# Mutating a nanobody against a DUF600 family protein

The target was a DUF600 family protein from an unclassified Agarivorans.

Target sequence: MDQNSVELLQKIFEIIDSDLSSKGFDYLRFEYSCLRWDGLGMKECSLTFHDDEGLHEDCSIEDHKIHFLFDDLHREMKDRGEDWKSCFIIFEQGKVKTRFGYEENPPPW

Starting nanobody, numbered sequentially rather than by an antibody scheme: QVQLQESGGGLVQAGGSLRLSCAASGSTSSFLGMGWYRQAPGKQREFVAISFSGSPRYAGSVKGRFTISRDNAKNTVYLQMNSLEPEDTAVYYCNVVVINEDYWGQGTQVTVSA

In silico complex, binder last:
């Protein structure tokens, strides 16, 4: 993965971490997903995380810059031949991992 | 290439305190954070604490007893370990966190006697 894409992913992570921290969540694990339907001009992003109280699903991030960062990430990667349709950012056990899917996503309806 | 140097380990009695340090040197563009893992004899390496630019994260077993802090100007992370228990005995490893990558130090031994 090129350095520009890594830097964009790190900025995205920092927004997620900052948002959860500002809300007082002491998370143990999170997964942030960004699904794209480019033919529909649509994008769906969601956050799921765990803390000591359990699972929190379908959470939103207040800092809307995150959406522009994912668009920049997609553009940067697509220009290098990586036209991903899904992106996952996962924090677990002190590690930050990414996963990209290249298959079309099921319709959102 | 990043090089990590841990220090501050040693022998301490239960209830005591130690402060670990880790300095990062070498060439790397940026870090998400720095942190600590530990490995007790016969066990897998486990997460202890990590310092991101925002808030630190801790393993449940050390929360309230350990405090991580970072000096970005020196690329150095610290682990203040208070109220140490024999179960905290392990080799403590410094870690630098980058997306999808990890860089590890050589480790420093912490031994907590009853």
């Amino acid at each position: 993965m090129d350095q520009n894409s890594v830097e964009l992913l790190q900025k995205i992570f920092e927004i997620i971490d900052s948002d959860l921290s500002s809300k007082g969540f002491d998370y143990l694990r999170f997964e942030y997903s960004c699904l794209r339907w480019d033919g529909l001009g649509m994008k769906e992003c969601s956050l799921t995380f765990h803390d000591d109280e359990g699972l929190h699903e379908d959470c939103s991030i207040e800092d809307h810059k995150i959406h522009f960062l994912f668009d920049d990430l997609h553009r940067e990667m697509k220009d290098r031949g990586e036209d991903w349709k899904s992106c996952f950012i996962i924090f677990e056990q002190g590690k930050v991992k990414t996963r990209f899917g290249y298959e079309e996503n099921p319709p959102p309806w | 290439q990043v090089q990590l140097q841990e220090s501050g380990g040693g022998l301490v009695q239960a209830g005591g305190s130690l402060r670990l340090s880790c300095a990062a040197s070498g060439s790397t563009s940026s870090f998400l954070g720095m942190g600590w893992y530990r490995q007790a004899p016969g066990k897998q390496r486990e997460f202890v604490a990590i310092s991101f630019s925002g808030s630190p994260r801790y393993a449940g077993s050390v929360k309230g007893r350990f405090t991580i802090s970072r000096d970005n100007a020196k690329n150095t992370v610290y682990l203040q370990m208070n109220s140490l228990e024999p179960e905290d005995t392990a080799v403590y490893y410094c870690n630098v966190v980058v997306i999808n990558e990890d860089y590890w130090g050589q480790g420093t031994q912490v031994t907590v006697s009853a």

All structures and binding effects here were computed predictions, not measurements.

## Design 1: F52L

The predicted binding outlook for F52L was positive. In the binder's CDR2, phenylalanine had rested against target F13 and F91, while leucine touched F13 and D17. A smaller, flexible hydrophobic side chain may have fitted this surface better. This became the running best.

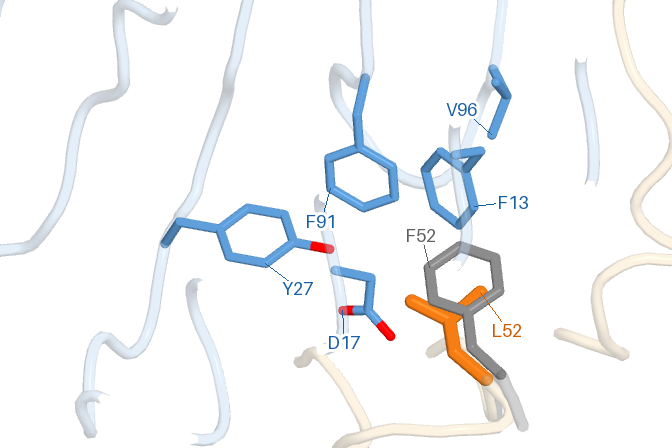
F52L near target F13, D17 and F91, with the old side chain gray, the new one orange and target residues blue. Here and below, any dashes link polar atoms that lie close in one sampled model; the discussion ignores those that don't recur across predictions.

## Design 2: N100D

Benchmarked against the running best, N100D ranked about equally for predicted binding and was not kept. In CDR3, aspartate preserved asparagine's backbone pairing with target V96 and its hydrogen bonds to T98. A negative charge beside target K97 brought no evident benefit.

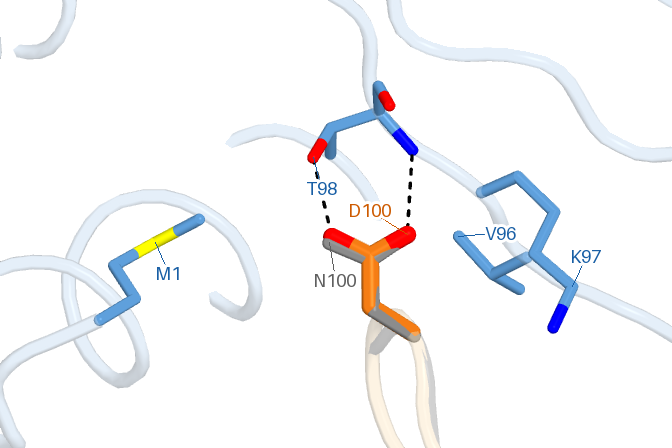
N100D beside target V96, K97 and T98.

## Design 3: S30L

What S30L produced was essentially unaltered predicted binding. The CDR1 serine had only grazed target Q10, whereas leucine lay against Q3 and E7. These polar helix residues probably offered a hydrophobic group little reward. Serine stayed.

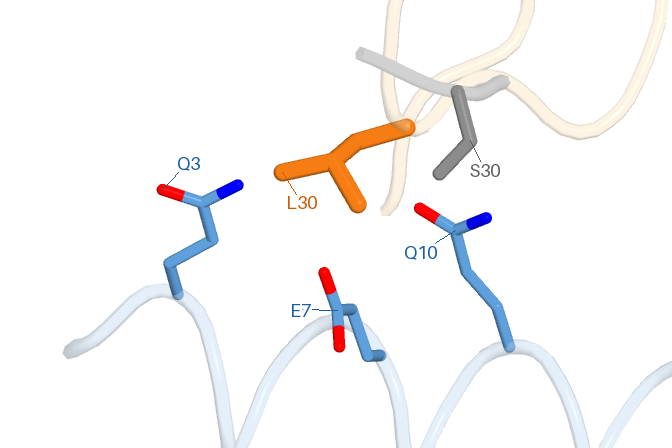
S30L with target Q3, E7 and Q10.

## Design 4: L32I

When L32I was introduced, the modelled complex was about as tight as before. In CDR1, isoleucine retained leucine's contacts with target F13 and V96 but dropped Q10 and E14, and binder R57 lost its salt bridge to target D17. Preserving the hydrophobic contacts may have sufficed. Leucine remained.

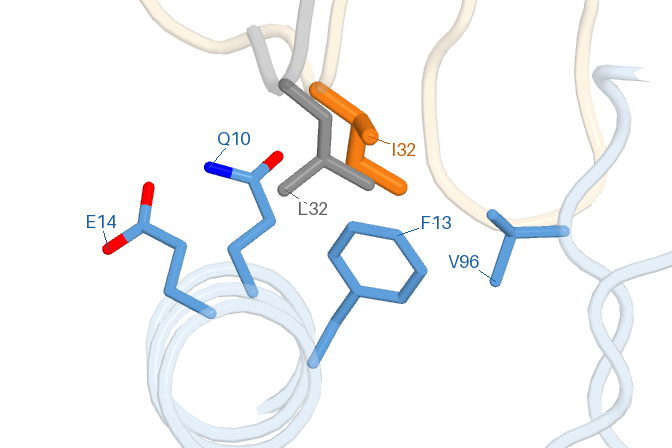
L32I among target Q10, F13, E14 and V96.

## Design 5: V98T

The computed outlook for V98T was neutral, and it was left behind. The CDR3 valine had skimmed target Q10 and V96, and threonine skimmed only V96. Adding a hydroxyl at such a marginal contact apparently mattered little.

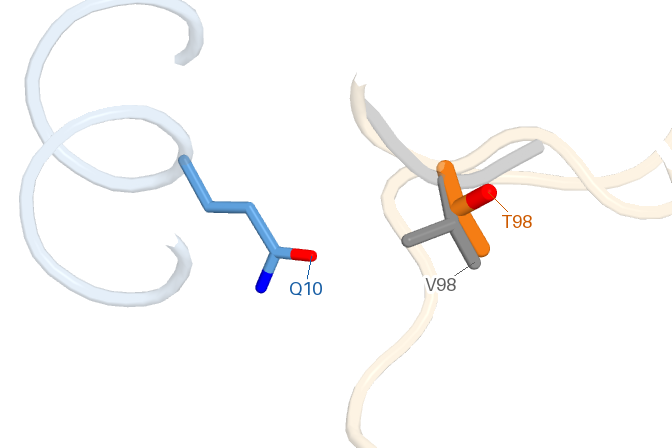
V98T near target Q10.

## Design 6: R57L

Against the running best, R57L ranked higher for predicted binding. The CDR2 arginine had formed salt bridges with target D17 and D26, hydrogen-bonded to S21 and touched Y27. Leucine instead settled against D26, Y27 and F91. Covering aromatic surface plausibly outweighed the salt bridges, which must compete with water. R57L joined F52L.

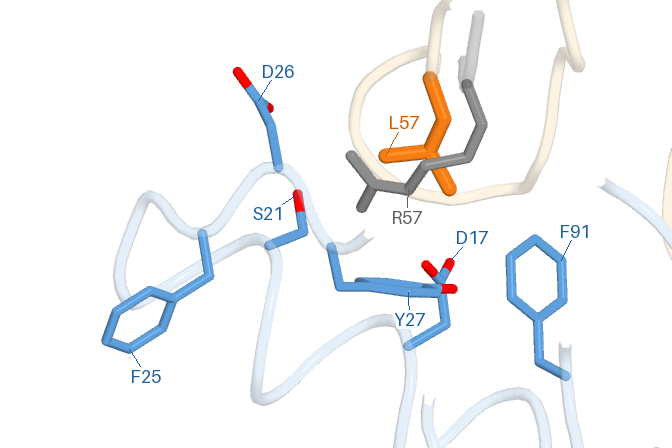
R57L with target D17, S21, D26, Y27 and F91.

## Design 7: L32S, L52F and L57R

Together, L32S, L52F and L57R produced far weaker predicted binding and were discarded. Serine 32 kept target F13 but lost Q10 and E14. The restored F52 and R57 both reached target F91, but the arginine formed no salt bridge, and binder framework residues Y37 and F47 lost packing. Undoing earlier gains probably contributed, though serine's share could not be separated.

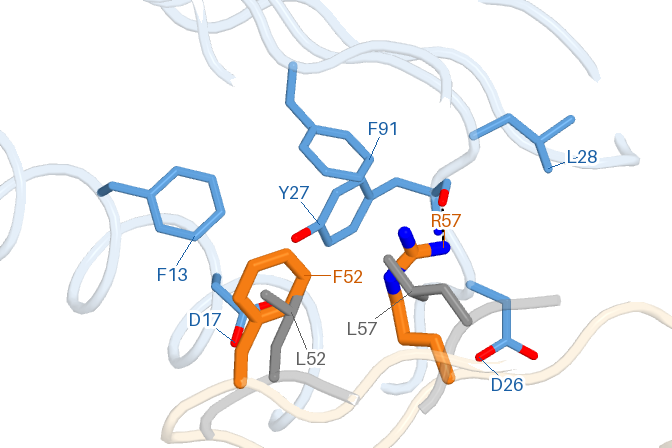
L57R and L52F near target F13, D17, Y27 and F91.

## Design 8: N100D

When N100D was tried again, now alongside L57, predicted binding was little different. Aspartate again preserved the hydrogen bonds to target V96 and T98, suggesting that these mattered more than charge. Asparagine stayed.

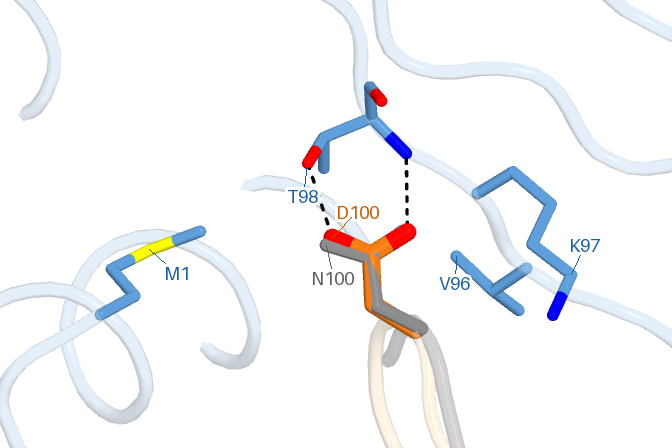
N100D with target M1, V96, K97 and T98.

## Design 9: L32Y

For L32Y, the predicted outlook was negative. Leucine had touched target Q10, F13 and E14. Tyrosine exchanged E14 for V96 and hydrogen-bonded to the Q10 backbone, while binder N100 lost contact with target K97. The larger ring may have disturbed the neighboring fit, and it was dropped.

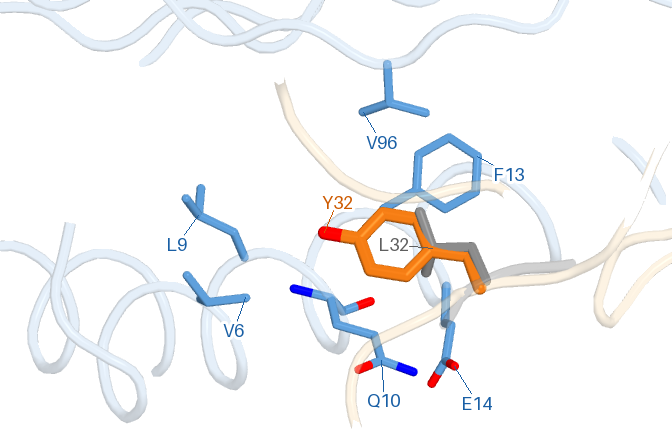
L32Y beside target Q10, F13, E14 and V96.

## Design 10: L52I, V97P and N100V

The variant with L52I, V97P and N100V ranked far below the running best for predicted binding. Isoleucine 52 kept target F13 and D17, and position 97 remained peripheral. Valine 100, however, lost asparagine's hydrogen bonds to target V96 and T98 and merely brushed V6. Releasing that strand was a plausible cause, although no mutation was isolated here. None was kept.

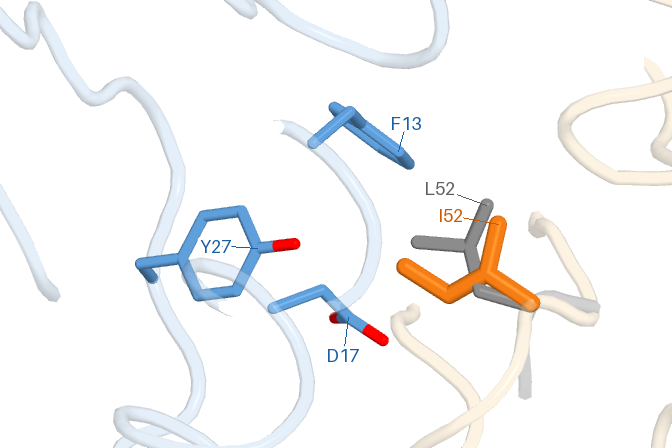
L52I near target F13, D17 and Y27.

## Design 11: L52H

What L52H produced was much weaker predicted binding. Histidine hydrogen-bonded to target D17 but gave up leucine's contact with F13, and binder K63 lost its salt bridge to target D26. The polar bond seemed a poor substitute for hydrophobic packing, so leucine stayed.

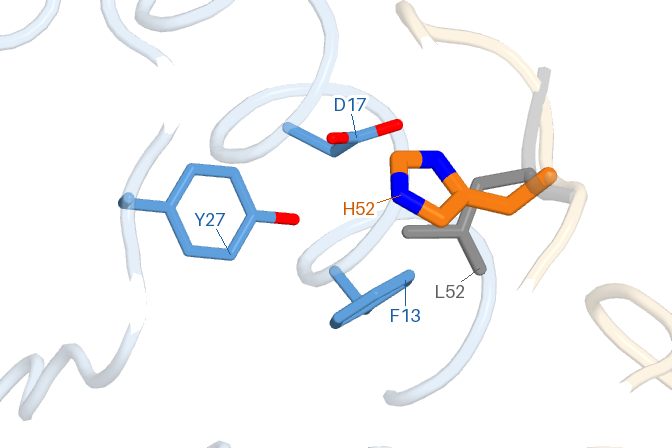
L52H with target F13, D17 and Y27.

## Design 12: S30Y, L57F and V97L

When S30Y, L57F and V97L were introduced, the modelled complex was far weaker. Tyrosine 30 gained a hydrogen bond to target E14, and leucine 97 pressed against target F13, K95 and V96. Meanwhile, phenylalanine 57 lost target F91, and binder S55 lost a hydrogen bond to target S21. The combined bulk may have shifted the fit, and the set was rejected.

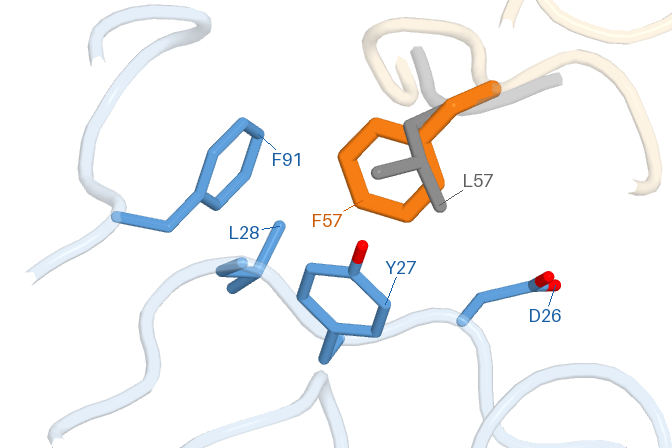
L57F among target D26, Y27, L28 and F91.

## Design 13: S30K, G54A and Y58F

The computed outlook for S30K, G54A and Y58F together was positive, and all were carried forward. Lysine 30 kept serine's backbone hydrogen bond to target Q10, while neither residue at 58 made lasting target contact. In CDR2, alanine 54 retained glycine's backbone bond to target D17, added one to S21 and nestled against D17 and S18. Binder S55 switched its hydrogen bonds from target S21 to D17. The contacts suggested a snugger fit along the helix, but no mutation could be credited alone.

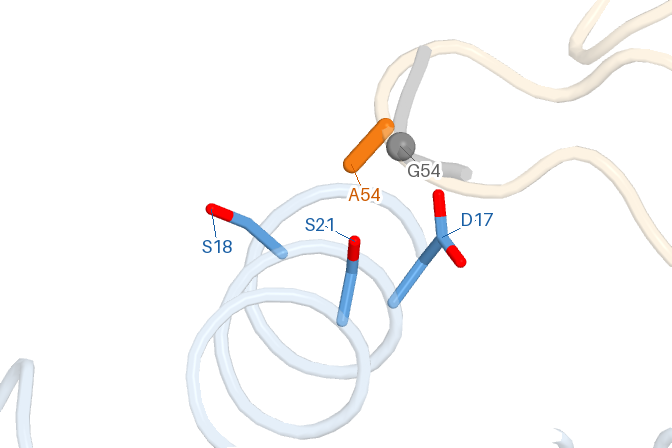
G54A beside target D17, S18 and S21.

## Design 14: S29T

Compared with the running best, S29T ranked about level for predicted binding and was not adopted. The CDR1 serine had scarcely reached target Q3, and threonine made no consistent contact, so little seemed at stake.

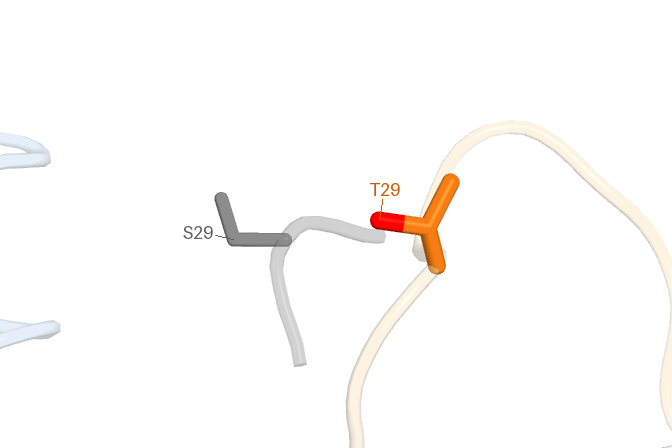
S29T with the old binder laid onto the new pose and no target residue close enough to draw.

## Design 15: K30L

K30L left predicted binding essentially unaltered. Leucine added contact with target V6, while binder L32 lost target E14 and binder I99 lost target V96. Position 30's backbone bond to target Q10 persisted, perhaps explaining the tolerance. Lysine stayed.

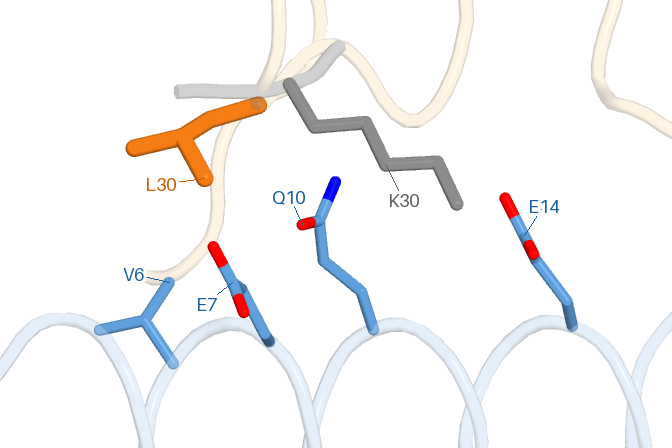
K30L near target V6, E7, Q10 and E14.

## Design 16: L52V

With L52V introduced, the predicted complex was weaker. Leucine had spanned target F13, D17 and F91, whereas valine reached only F13, and nearby CDR2 hydrogen bonds rearranged. Valine was probably too short for the site and was not kept.

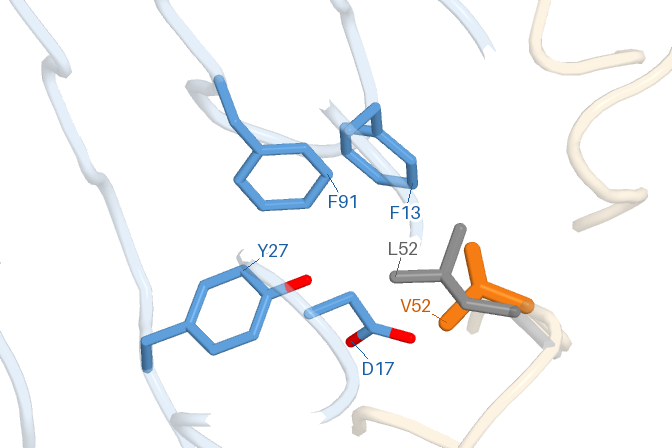
L52V with target F13, D17, Y27 and F91.

## Design 17: V97P

The predicted outlook for V97P alone was positive, and it was kept. Valine had lightly touched target G94 and V96, and proline grazed only G94, so direct contacts did not explain the gain. Elsewhere, binder F47 gained target G94, binder I99 gained target V6, and a backbone bond to target Q10 passed from binder K30 to F31. Proline restricts backbone motion and may have favored a useful CDR3 shape. Its companions in design 10 may have masked that benefit.

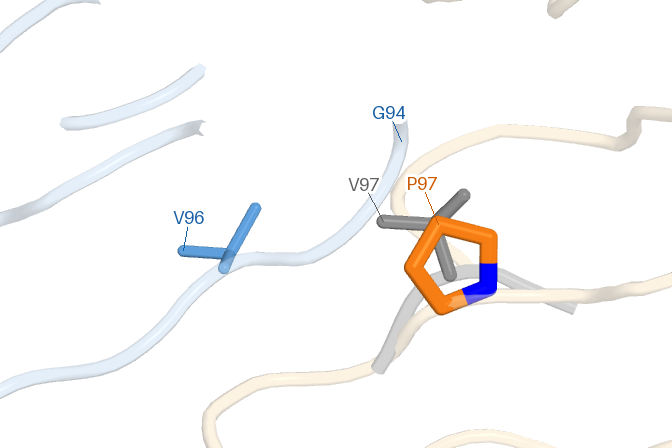
V97P near target G94 and V96.

## The final design

The best design overall carried S30K, F52L, G54A, R57L, Y58F and V97P. It ranked far above the start for predicted binding, with a confidently modelled interface.

Final sequence: QVQLQESGGGLVQAGGSLRLSCAASGSTSKFLGMGWYRQAPGKQREFVAISLSASPLFAGSVKGRFTISRDNAKNTVYLQMNSLEPEDTAVYYCNVPVINEDYWGQGTQVTVSA

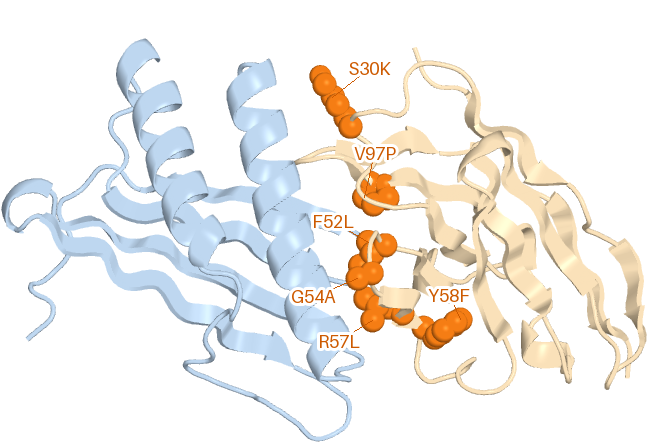
The final complex, with the target pale blue, the binder pale orange and side chains that differ from the start as orange spheres.

## What this target wants from a binder

The predictions favored leucine at binder positions 52 and 57, covering the target's aromatic F13, Y27 and F91, and leucine or isoleucine at 32, against target F13 and V96. They also favored proline at 97 and, as a group, alanine 54 with lysine 30 and phenylalanine 58.

Polar contacts surrounded the hydrophobic patch. Either asparagine or aspartate at binder position 100 held the target strand at V96 and T98, while binder A54 and S55 hydrogen-bonded to target D17. Binder Y37, F47, K63 and D102 also contacted the target, but were never varied.

The predictions disfavored valine or histidine at 52 and tyrosine at 32. Combinations that removed the hydrogen bonds at 100, or added bulk at 30, 57 and 97 together, fared especially poorly. Single mutations at 29, 30 and 98 made little predicted difference.